Target, the bacterial beta-barrel assembly-enhancing protease: MSESTRRQKLEQMLAQEPDDPFLQYALAIECAAQGDTPTALDWFEKLTREHPDYIPAYYQYGKLLLQLGHQREAEQVLQRGIREAHRAGELHAAEEMEALLTGLA

Starting nanobody, numbered sequentially along the chain: QVQLVESGGGLVQAGGSLRLSCAASGFTSDYYINYWYRQAPGKEREWVAAISSGRDKTRYADSVKGRFTISRDNAKNTVYLQMNSLKPEDTAVYYCNVRAVLSNGLYYNYWGQGTQVTVSA

Structure prediction before any mutation:
């Protein structure tokens, strides 16, 4: 399925379920893949604000920010993600985000 | 390969109850959400309920709130939809859906084949 077709289907589904964290996540990923970085960042920000327990969002959000050179923002997002992952008992996710932070040195 | 198999559908009189099951196999994920959807004849598929892998976060469509309960049995890798106080308007094919995210960022959206629920007046 092409990138534009995947994004279109996700947008259609999200219109029916605007608060679904999986659809917000998938749409952010597809927007980033298409180079629509502003839209991807907006979705990641909304997703982490409205669904702070949706752990996968923090890794991808932080990774995108690092790729853009937004180091301070990436550190804040990843540190928040690590705290949320520990609260949820998601130790593997916390380790992955810690690895991203270590690479900032 | 992920397979989702729904069961528990059937014919029931209004006011009755049914319990739907969705058994998952071949499923591996760091984070996932289980959903129930339904589609009545001639209508668009609509969302009914969701439960996160943590099970402390359930959501319901307004039309079923207070009547339907979604739950999960991790030992059986099975999700349930308990449907009480059924109405003729609940008549539909009910679909199980799983949306999963892996640690590498890949995401998957799996659908079952559906089970028919018919509520007679």
């Amino acid at each position: 399925m092409s990138e534009s077709t995947r994004r279109q289907k996700l947008e259609q589904m999200l219109a029916q379920e605007p608060d679904d964290p999986f659809l917000q996540y998938a749409l952010a990923i597809e927007c980033a893949a298409q180079g629509d970085t502003p839209t991807a960042l907006d979705w990641f920000e909304k997703l982490t604000r409205e669904h702070p327990d949706y752990i996968p969002a923090y890794y991808q959000y932080g990774k995108l920010l690092l790729q853009l050179g937004h180091q301070r923002e990436a550190e804040q997002v990843l540190q928040r993600g690590i705290r949320e992952a520990h609260r949820a008992g998601e130790l593997h996710a916390a380790e992955e985000m810690e690895a991203l932070l270590t690479g900032l040195a | 390969q992920v397979q989702l198999v729904e069961s528990g559908g059937g014919l029931v009189q209004a006011g009755g109850s049914l319990r739907l099951s969705c058994a998952a196999s071949g499923f591996t994920s760091d984070y996932y959400i289980n959903y129930w959807y339904r589609q009545a004849p001639g209508k668009e598929r609509e969302w009914v309920a969701a439960i996160s892998s943590g099970r402390d976060k359930t959501r319901y469509a307004d039309s079923v709130k207070g009547r339907f309960t979604i739950s999960r049995d991790n030992a059986k890798n099975t999700v349930y939809l308990q449907m009480n106080s059924l109405k003729p308007e609940d008549t539909a094919v009910y679909y199980c859906n799983v949306r999963a995210v892996l640690s590498n960022g890949l995401y998957y959206n799996y659908w079952g084949q559906g089970t028919q629920v018919t509520v007679s007046a």

All structures are modelled, and every stated effect on binding comes from a computed score of the interface rather than an experiment.

## Variant 1: Y107D

With Y107D in CDR3, predicted affinity falls sharply. The binder's Tyr107 lies against the target's helical Phe22, Tyr25, Ala26, Ile29 and Glu30, and hydrogen-bonds to Glu30. The variant yields no reliable pose, probably because aspartate cannot cover this largely nonpolar patch and brings negative charge toward Glu30.

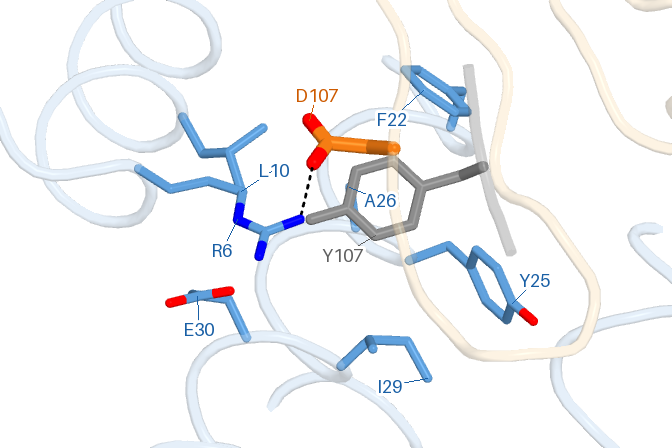
Y107D near target Phe22, Ile29 and Glu30, with the old side chain gray, the new one orange and target residues blue. Dashes in these pictures mark polar contacts in a single prediction; only those that persist from model to model count as bonds in the text.

## Variant 2: V101I

The CDR3 mutation V101I is far inferior by the score. The binder's Val101 nestles among target Phe22, Tyr25 and Pro56, whereas the isoleucine variant cannot be placed with confidence. The site may lack room for an extra carbon.

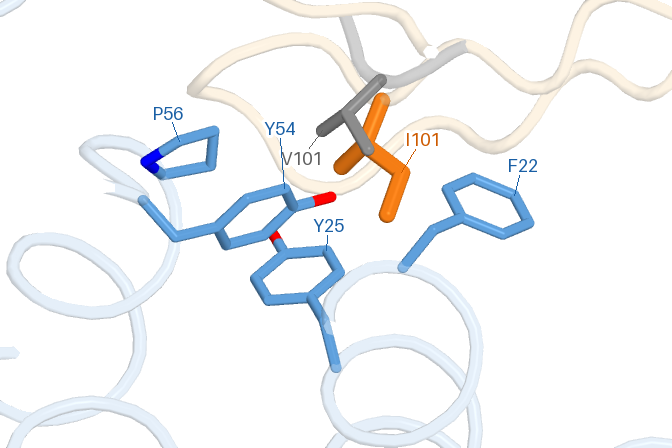
V101I among target Phe22, Tyr25, Tyr54 and Pro56.

## Variant 3: G105R

G105R, also in CDR3, is computed to be highly unfavorable. The binder's Gly105 only grazes target Tyr25 and Gln60, and arginine leaves the binding mode uncertain. A long side chain may crowd the target, or the loop may need glycine's flexibility.

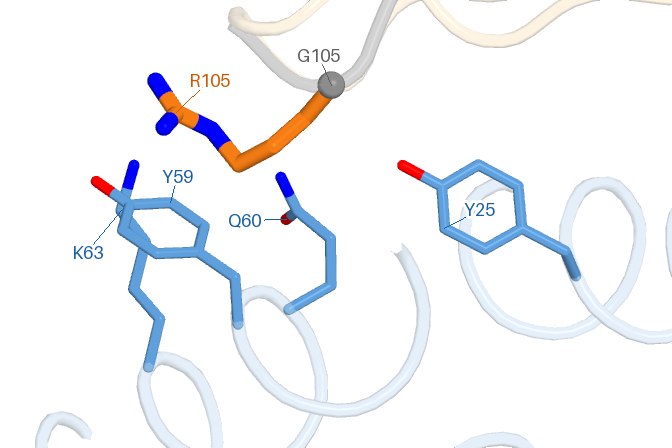
G105R laid onto the earlier pose, near target Tyr25 and Gln60.

## Variant 4: K57Y

The CDR2 mutation K57Y comes out far behind in the prediction. The binder's Lys57 forms a salt bridge with Asp53 in a target loop, which neutral tyrosine cannot reproduce. Losing that bridge or adding a bulky ring could explain why no dependable pose emerges.

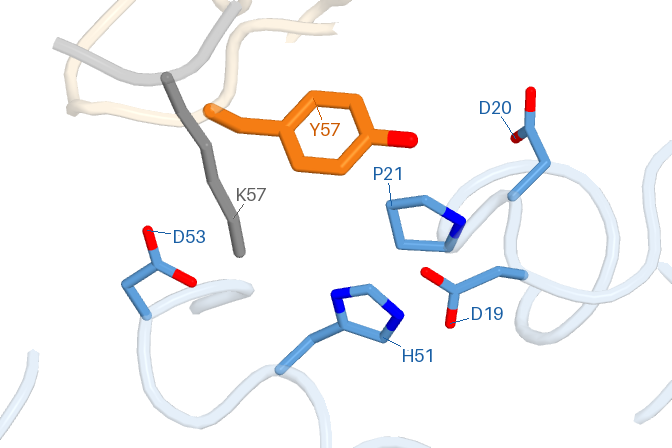
K57Y near target Asp20 and Asp53.

## Variant 5: Y31A

Y31A in CDR1 is predicted to be very harmful. The binder's Tyr31 rests on target Tyr54 and Pro56 and hydrogen-bonds to the backbone of Asp53. Alanine has neither ring nor hydroxyl, and the lack of a convincing pose suggests that an anchor is gone.

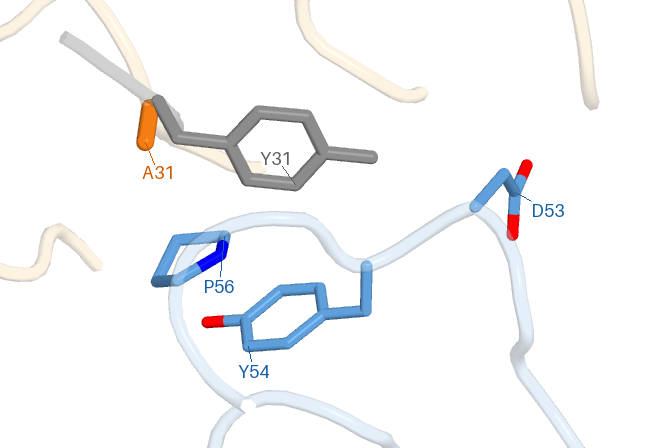
Y31A laid onto the earlier pose, beside target Asp53, Tyr54 and Pro56.

## Variant 6: I33L and R99Y

Predicted affinity falls steeply when I33L in CDR1 is combined with R99Y in CDR3. The binder's Ile33 brushes target Pro21 and Tyr54, while its Arg99 leans on Phe22 and forms salt bridges with Glu17 and Asp20. The variant has no trustworthy pose, and the loss cannot be assigned to either mutation alone.

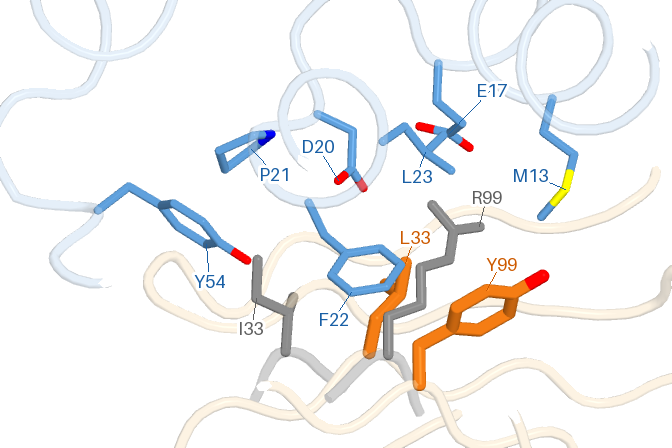
I33L and R99Y near target Glu17, Asp20, Pro21 and Phe22.

## Variant 7: D30H

D30H in CDR1 is predicted to be harmless but brings no clear gain. The binder's Asp30 scarcely reaches target Glu90, and histidine makes no lasting contact, as expected for a peripheral position. The starting design remains the reference.

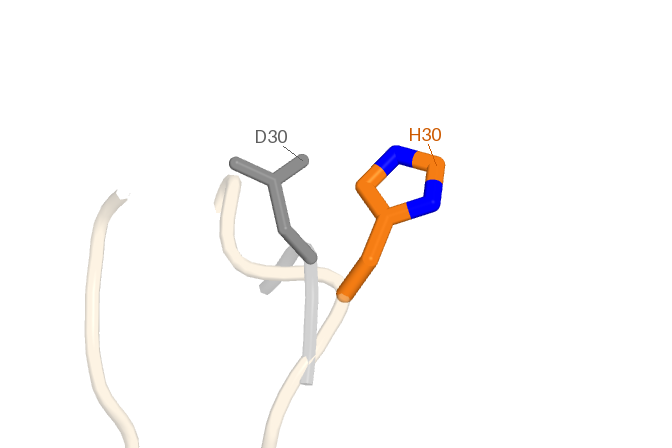
D30H, with no target residue close enough to be drawn.

## Variant 8: L102G and N109E

Together, the CDR3 mutations L102G and N109E are computed to be favorable. Binder position 102 makes no steady target contact before or after, and Glu109 gives up the faint contact of Asn109 with target Met13. Elsewhere, binder Tyr31 gains packing against target Ile55 and Glu90, while framework Tyr37 loses its packing against target Glu17. The benefit may be indirect, through loop shape or charge, and neither mutation can be credited separately. Both enter the reference.

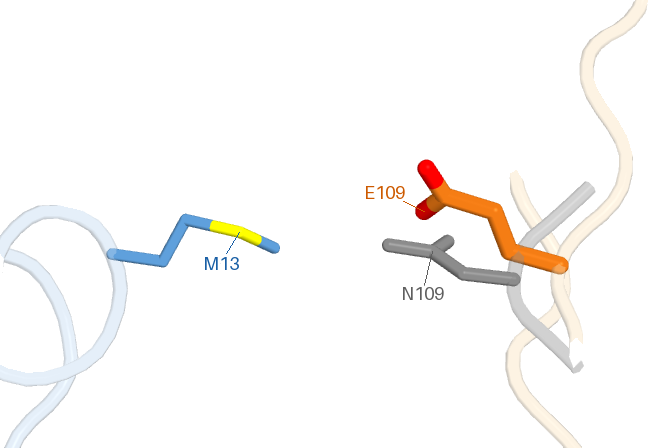
N109E near target Met13.

## Variant 9: R99S and A100M

The CDR3 pair R99S and A100M is markedly inferior by the score. In the new reference, binder Arg99 presses against target Phe22, which binder Ala100 only skims. No credible pose is found for the variant. Serine may leave Phe22 uncovered, or methionine may crowd the loop.

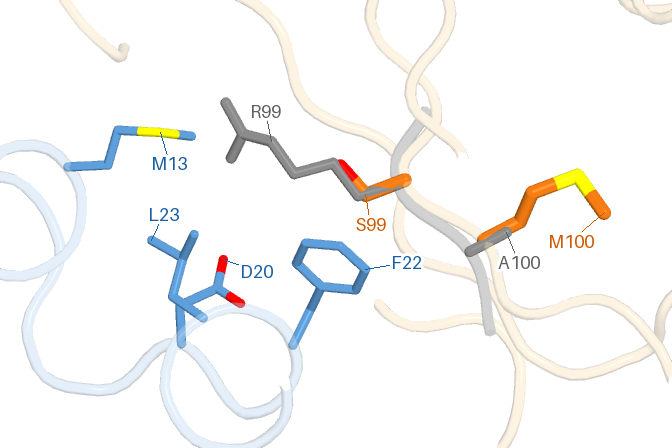
R99S and A100M laid onto the earlier pose, near target Met13 and Phe22.

## Variant 10: V101I

Applied to the updated reference, V101I again comes out well behind in the prediction. This time binder Ile101 keeps valine's contacts with target Phe22, Tyr25 and Pro56 and adds Tyr54. The contacts alone do not explain the loss, although a strained fit is plausible.

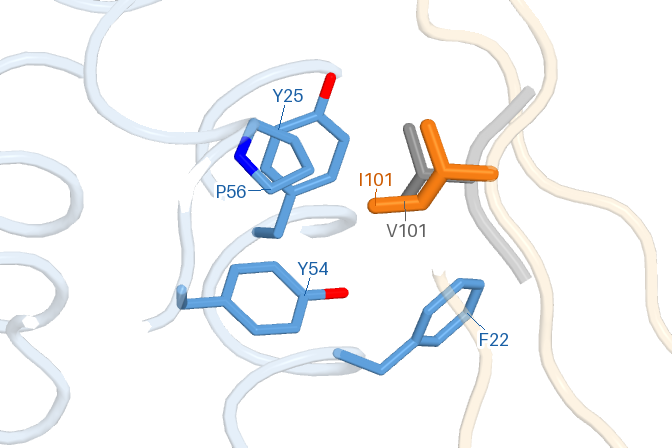
V101I against target Phe22, Tyr25, Tyr54 and Pro56.

## Variant 11: R99Y

With R99Y alone, predicted affinity rises. Binder Tyr99 retains arginine's packing against target Phe22, extends it to Met13 and hydrogen-bonds to Lys9. A nonpolar ring with a polar tip appears to suit this helical surface.

The pose also shifts. Binder Tyr31 and Ser52 gain hydrogen bonds to target Glu90 and Asp20, respectively, and binder Tyr35 trades its hydrogen bond to Asp20 for packing against Met13. Binder Tyr31 and Ile33 lose their packing against target Ile55 and Pro21. R99Y is carried forward, and the contrast with variant 6 may reflect either I33L or the different CDR3 background.

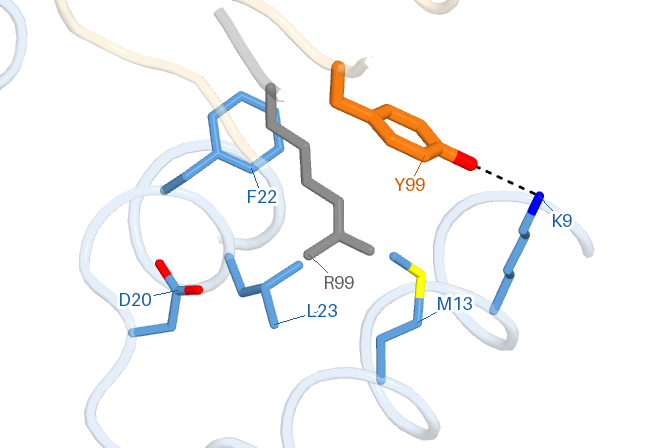
R99Y near target Lys9, Met13 and Phe22.

## Variant 12: Y107W

Y107W is superior by the score. Binder Trp107 preserves tyrosine's contacts with target Phe22, Ala26, Ile29 and Glu30, including a hydrogen bond to Glu30, and also reaches Arg6 and Leu10. The larger indole probably bridges the two helical segments while still supplying a donor. Binder Ile33 also gains packing against target Asp20. This variant becomes the reference.

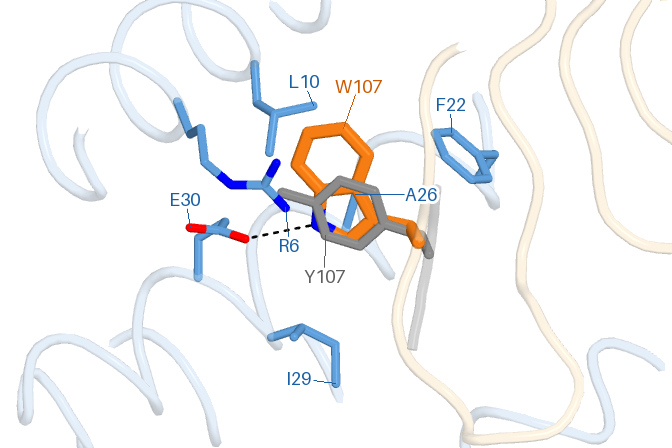
Y107W among target Arg6, Leu10, Phe22, Ile29 and Glu30.

## Variant 13: V101L

V101L is predicted to be strongly harmful. Binder Leu101 still meets target Tyr25 and Pro56 but loses valine's contact with Phe22, and binder Tyr31 no longer packs against target Glu90. Taken with the isoleucine results, this suggests a site that selects for compact shape as well as hydrophobicity.

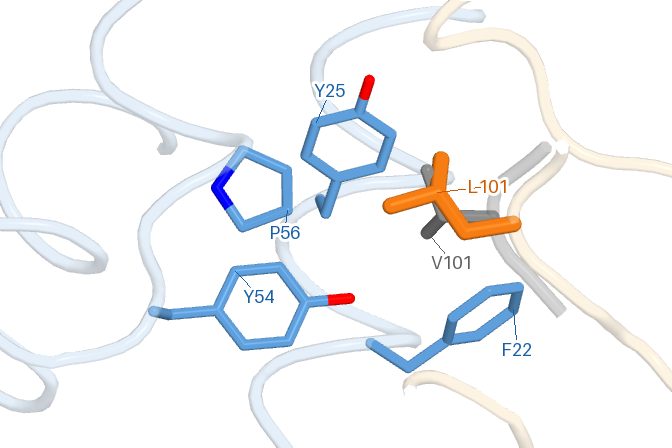
V101L near target Phe22, Tyr25 and Pro56.

## Variant 14: Y31T and Y99L

Combining Y31T with Y99L is computed to be very unfavorable. In a shifted pose, binder Thr31 contacts target Phe22, Tyr25 and Pro56, giving up tyrosine's hold on Tyr54 and Glu90. Binder Leu99 keeps target Met13 and Phe22 but cannot hydrogen-bond to Lys9. Binder Ile33 and Val101 also lose their packing against target Asp20 and Pro56. Removing either tyrosine could account for the decline.

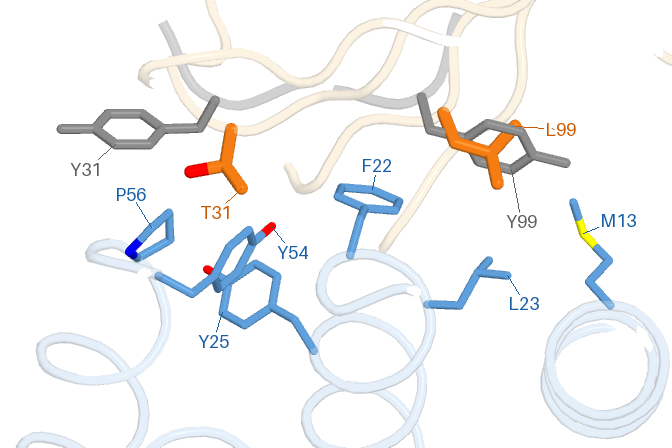
Y31T and Y99L near target Met13, Phe22, Tyr25 and Pro56, with the old binder laid onto the new pose.

## Variant 15: Y31K

Predicted affinity falls substantially with Y31K. Binder Lys31 still lies along target Tyr54 and Pro56, but tyrosine's packing and hydrogen bond with Glu90 disappear, and no salt bridge replaces them. A flexible chain seems a poor substitute for the rigid ring, even near an acidic residue.

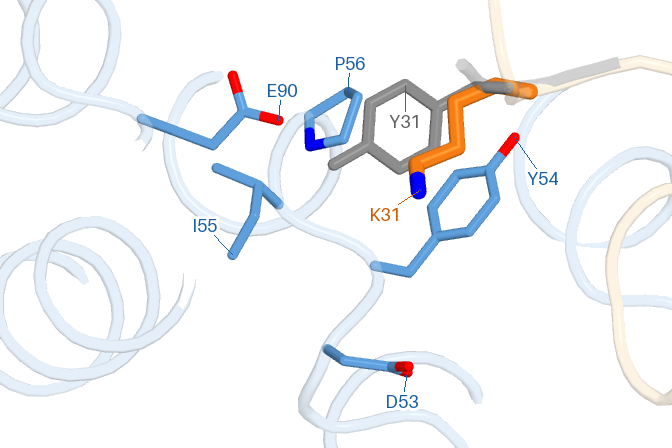
Y31K beside target Tyr54, Pro56 and Glu90.

## Variant 16: D30Y

D30Y comes out behind in the prediction. It removes the like-charge pairing of binder Asp30 with target Glu90, but Tyr30 finds no stable partner. Binder Ser53 gains hydrogen bonds to target Asp20 and the Phe22 backbone, while binder Ser52 loses its bond to Asp20. Binder Tyr31 and Val101 lose their packing against target Glu90 and Pro56, so the disruption may outweigh any relief of repulsion.

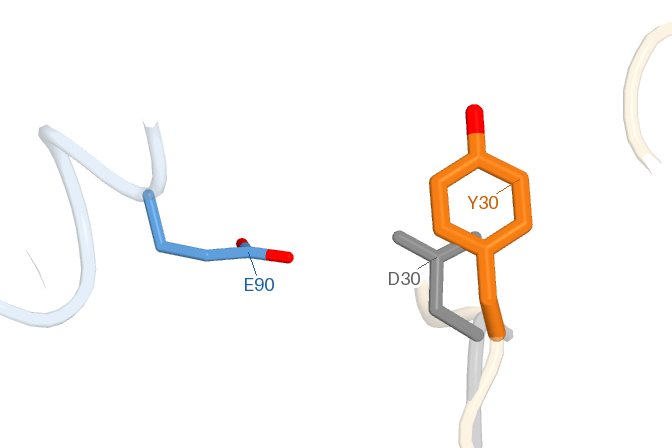
D30Y near target Glu90.

## Variant 17: I33F and K57N

I33F with K57N is greatly inferior by the score. Binder Ile33 now sits against target Asp20, Phe22 and Leu23, whereas binder Lys57 no longer has a persistent contact. The variant gives no reliable pose. Crowding by phenylalanine is plausible, but the two mutations are not separated.

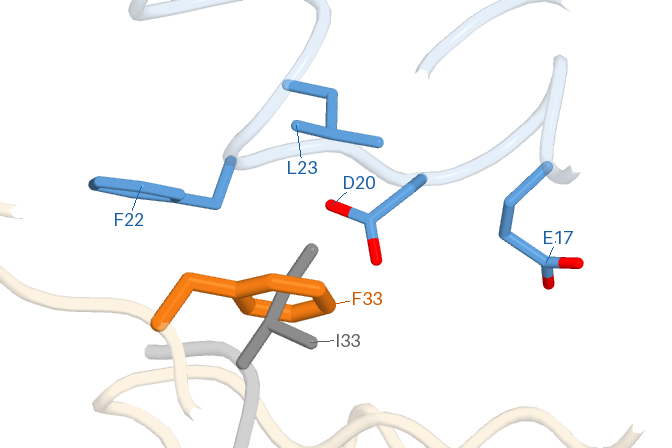
I33F near target Asp20, Phe22 and Leu23.

## Final design and target preferences

The best design is variant 12, which carries R99Y, L102G, Y107W and N109E. It is predicted to be far superior to the starting nanobody, and its interface is modelled with confidence.

Final sequence: QVQLVESGGGLVQAGGSLRLSCAASGFTSDYYINYWYRQAPGKEREWVAAISSGRDKTRYADSVKGRFTISRDNAKNTVYLQMNSLKPEDTAVYYCNVYAVGSNGLWYEYWGQGTQVTVSA

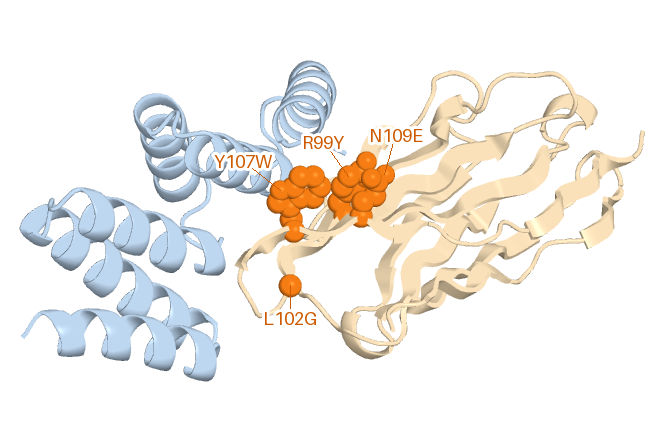
The final complex, with the target pale blue, the binder pale orange and side chains that differ from the start as orange spheres.

The predictions favor a binder that surrounds target Phe22 with well-fitted nonpolar groups and places hydrogen-bonding aromatics at the edges. Binder position 107 does best with tryptophan, spanning target Leu10 to Ile29 and bonding to Glu30. Position 99 favors tyrosine in the final background, covering target Met13 and reaching Lys9. Position 31 favors tyrosine against target Tyr54, Pro56 and Glu90, and position 101 favors compact valine among target Phe22, Tyr25 and Pro56.

In the final model, binder Ile33 adds packing against target Phe22 and Leu23. Polar support comes from binder Ser52, the Gly105 backbone, Arg59 and Glu109, which pair with target Asp20, Tyr25, Glu17 and Lys9, respectively, although their separate contributions are unknown.

On the binder, the predictions argue against aspartate at 107, isoleucine or leucine at 101, arginine at 105, tyrosine at 30 or, in the starting pose, at 57, and removal of the ring at 31. Added bulk is favored where it extends an existing fit, as at 107, and disfavored where the fit already appears tight.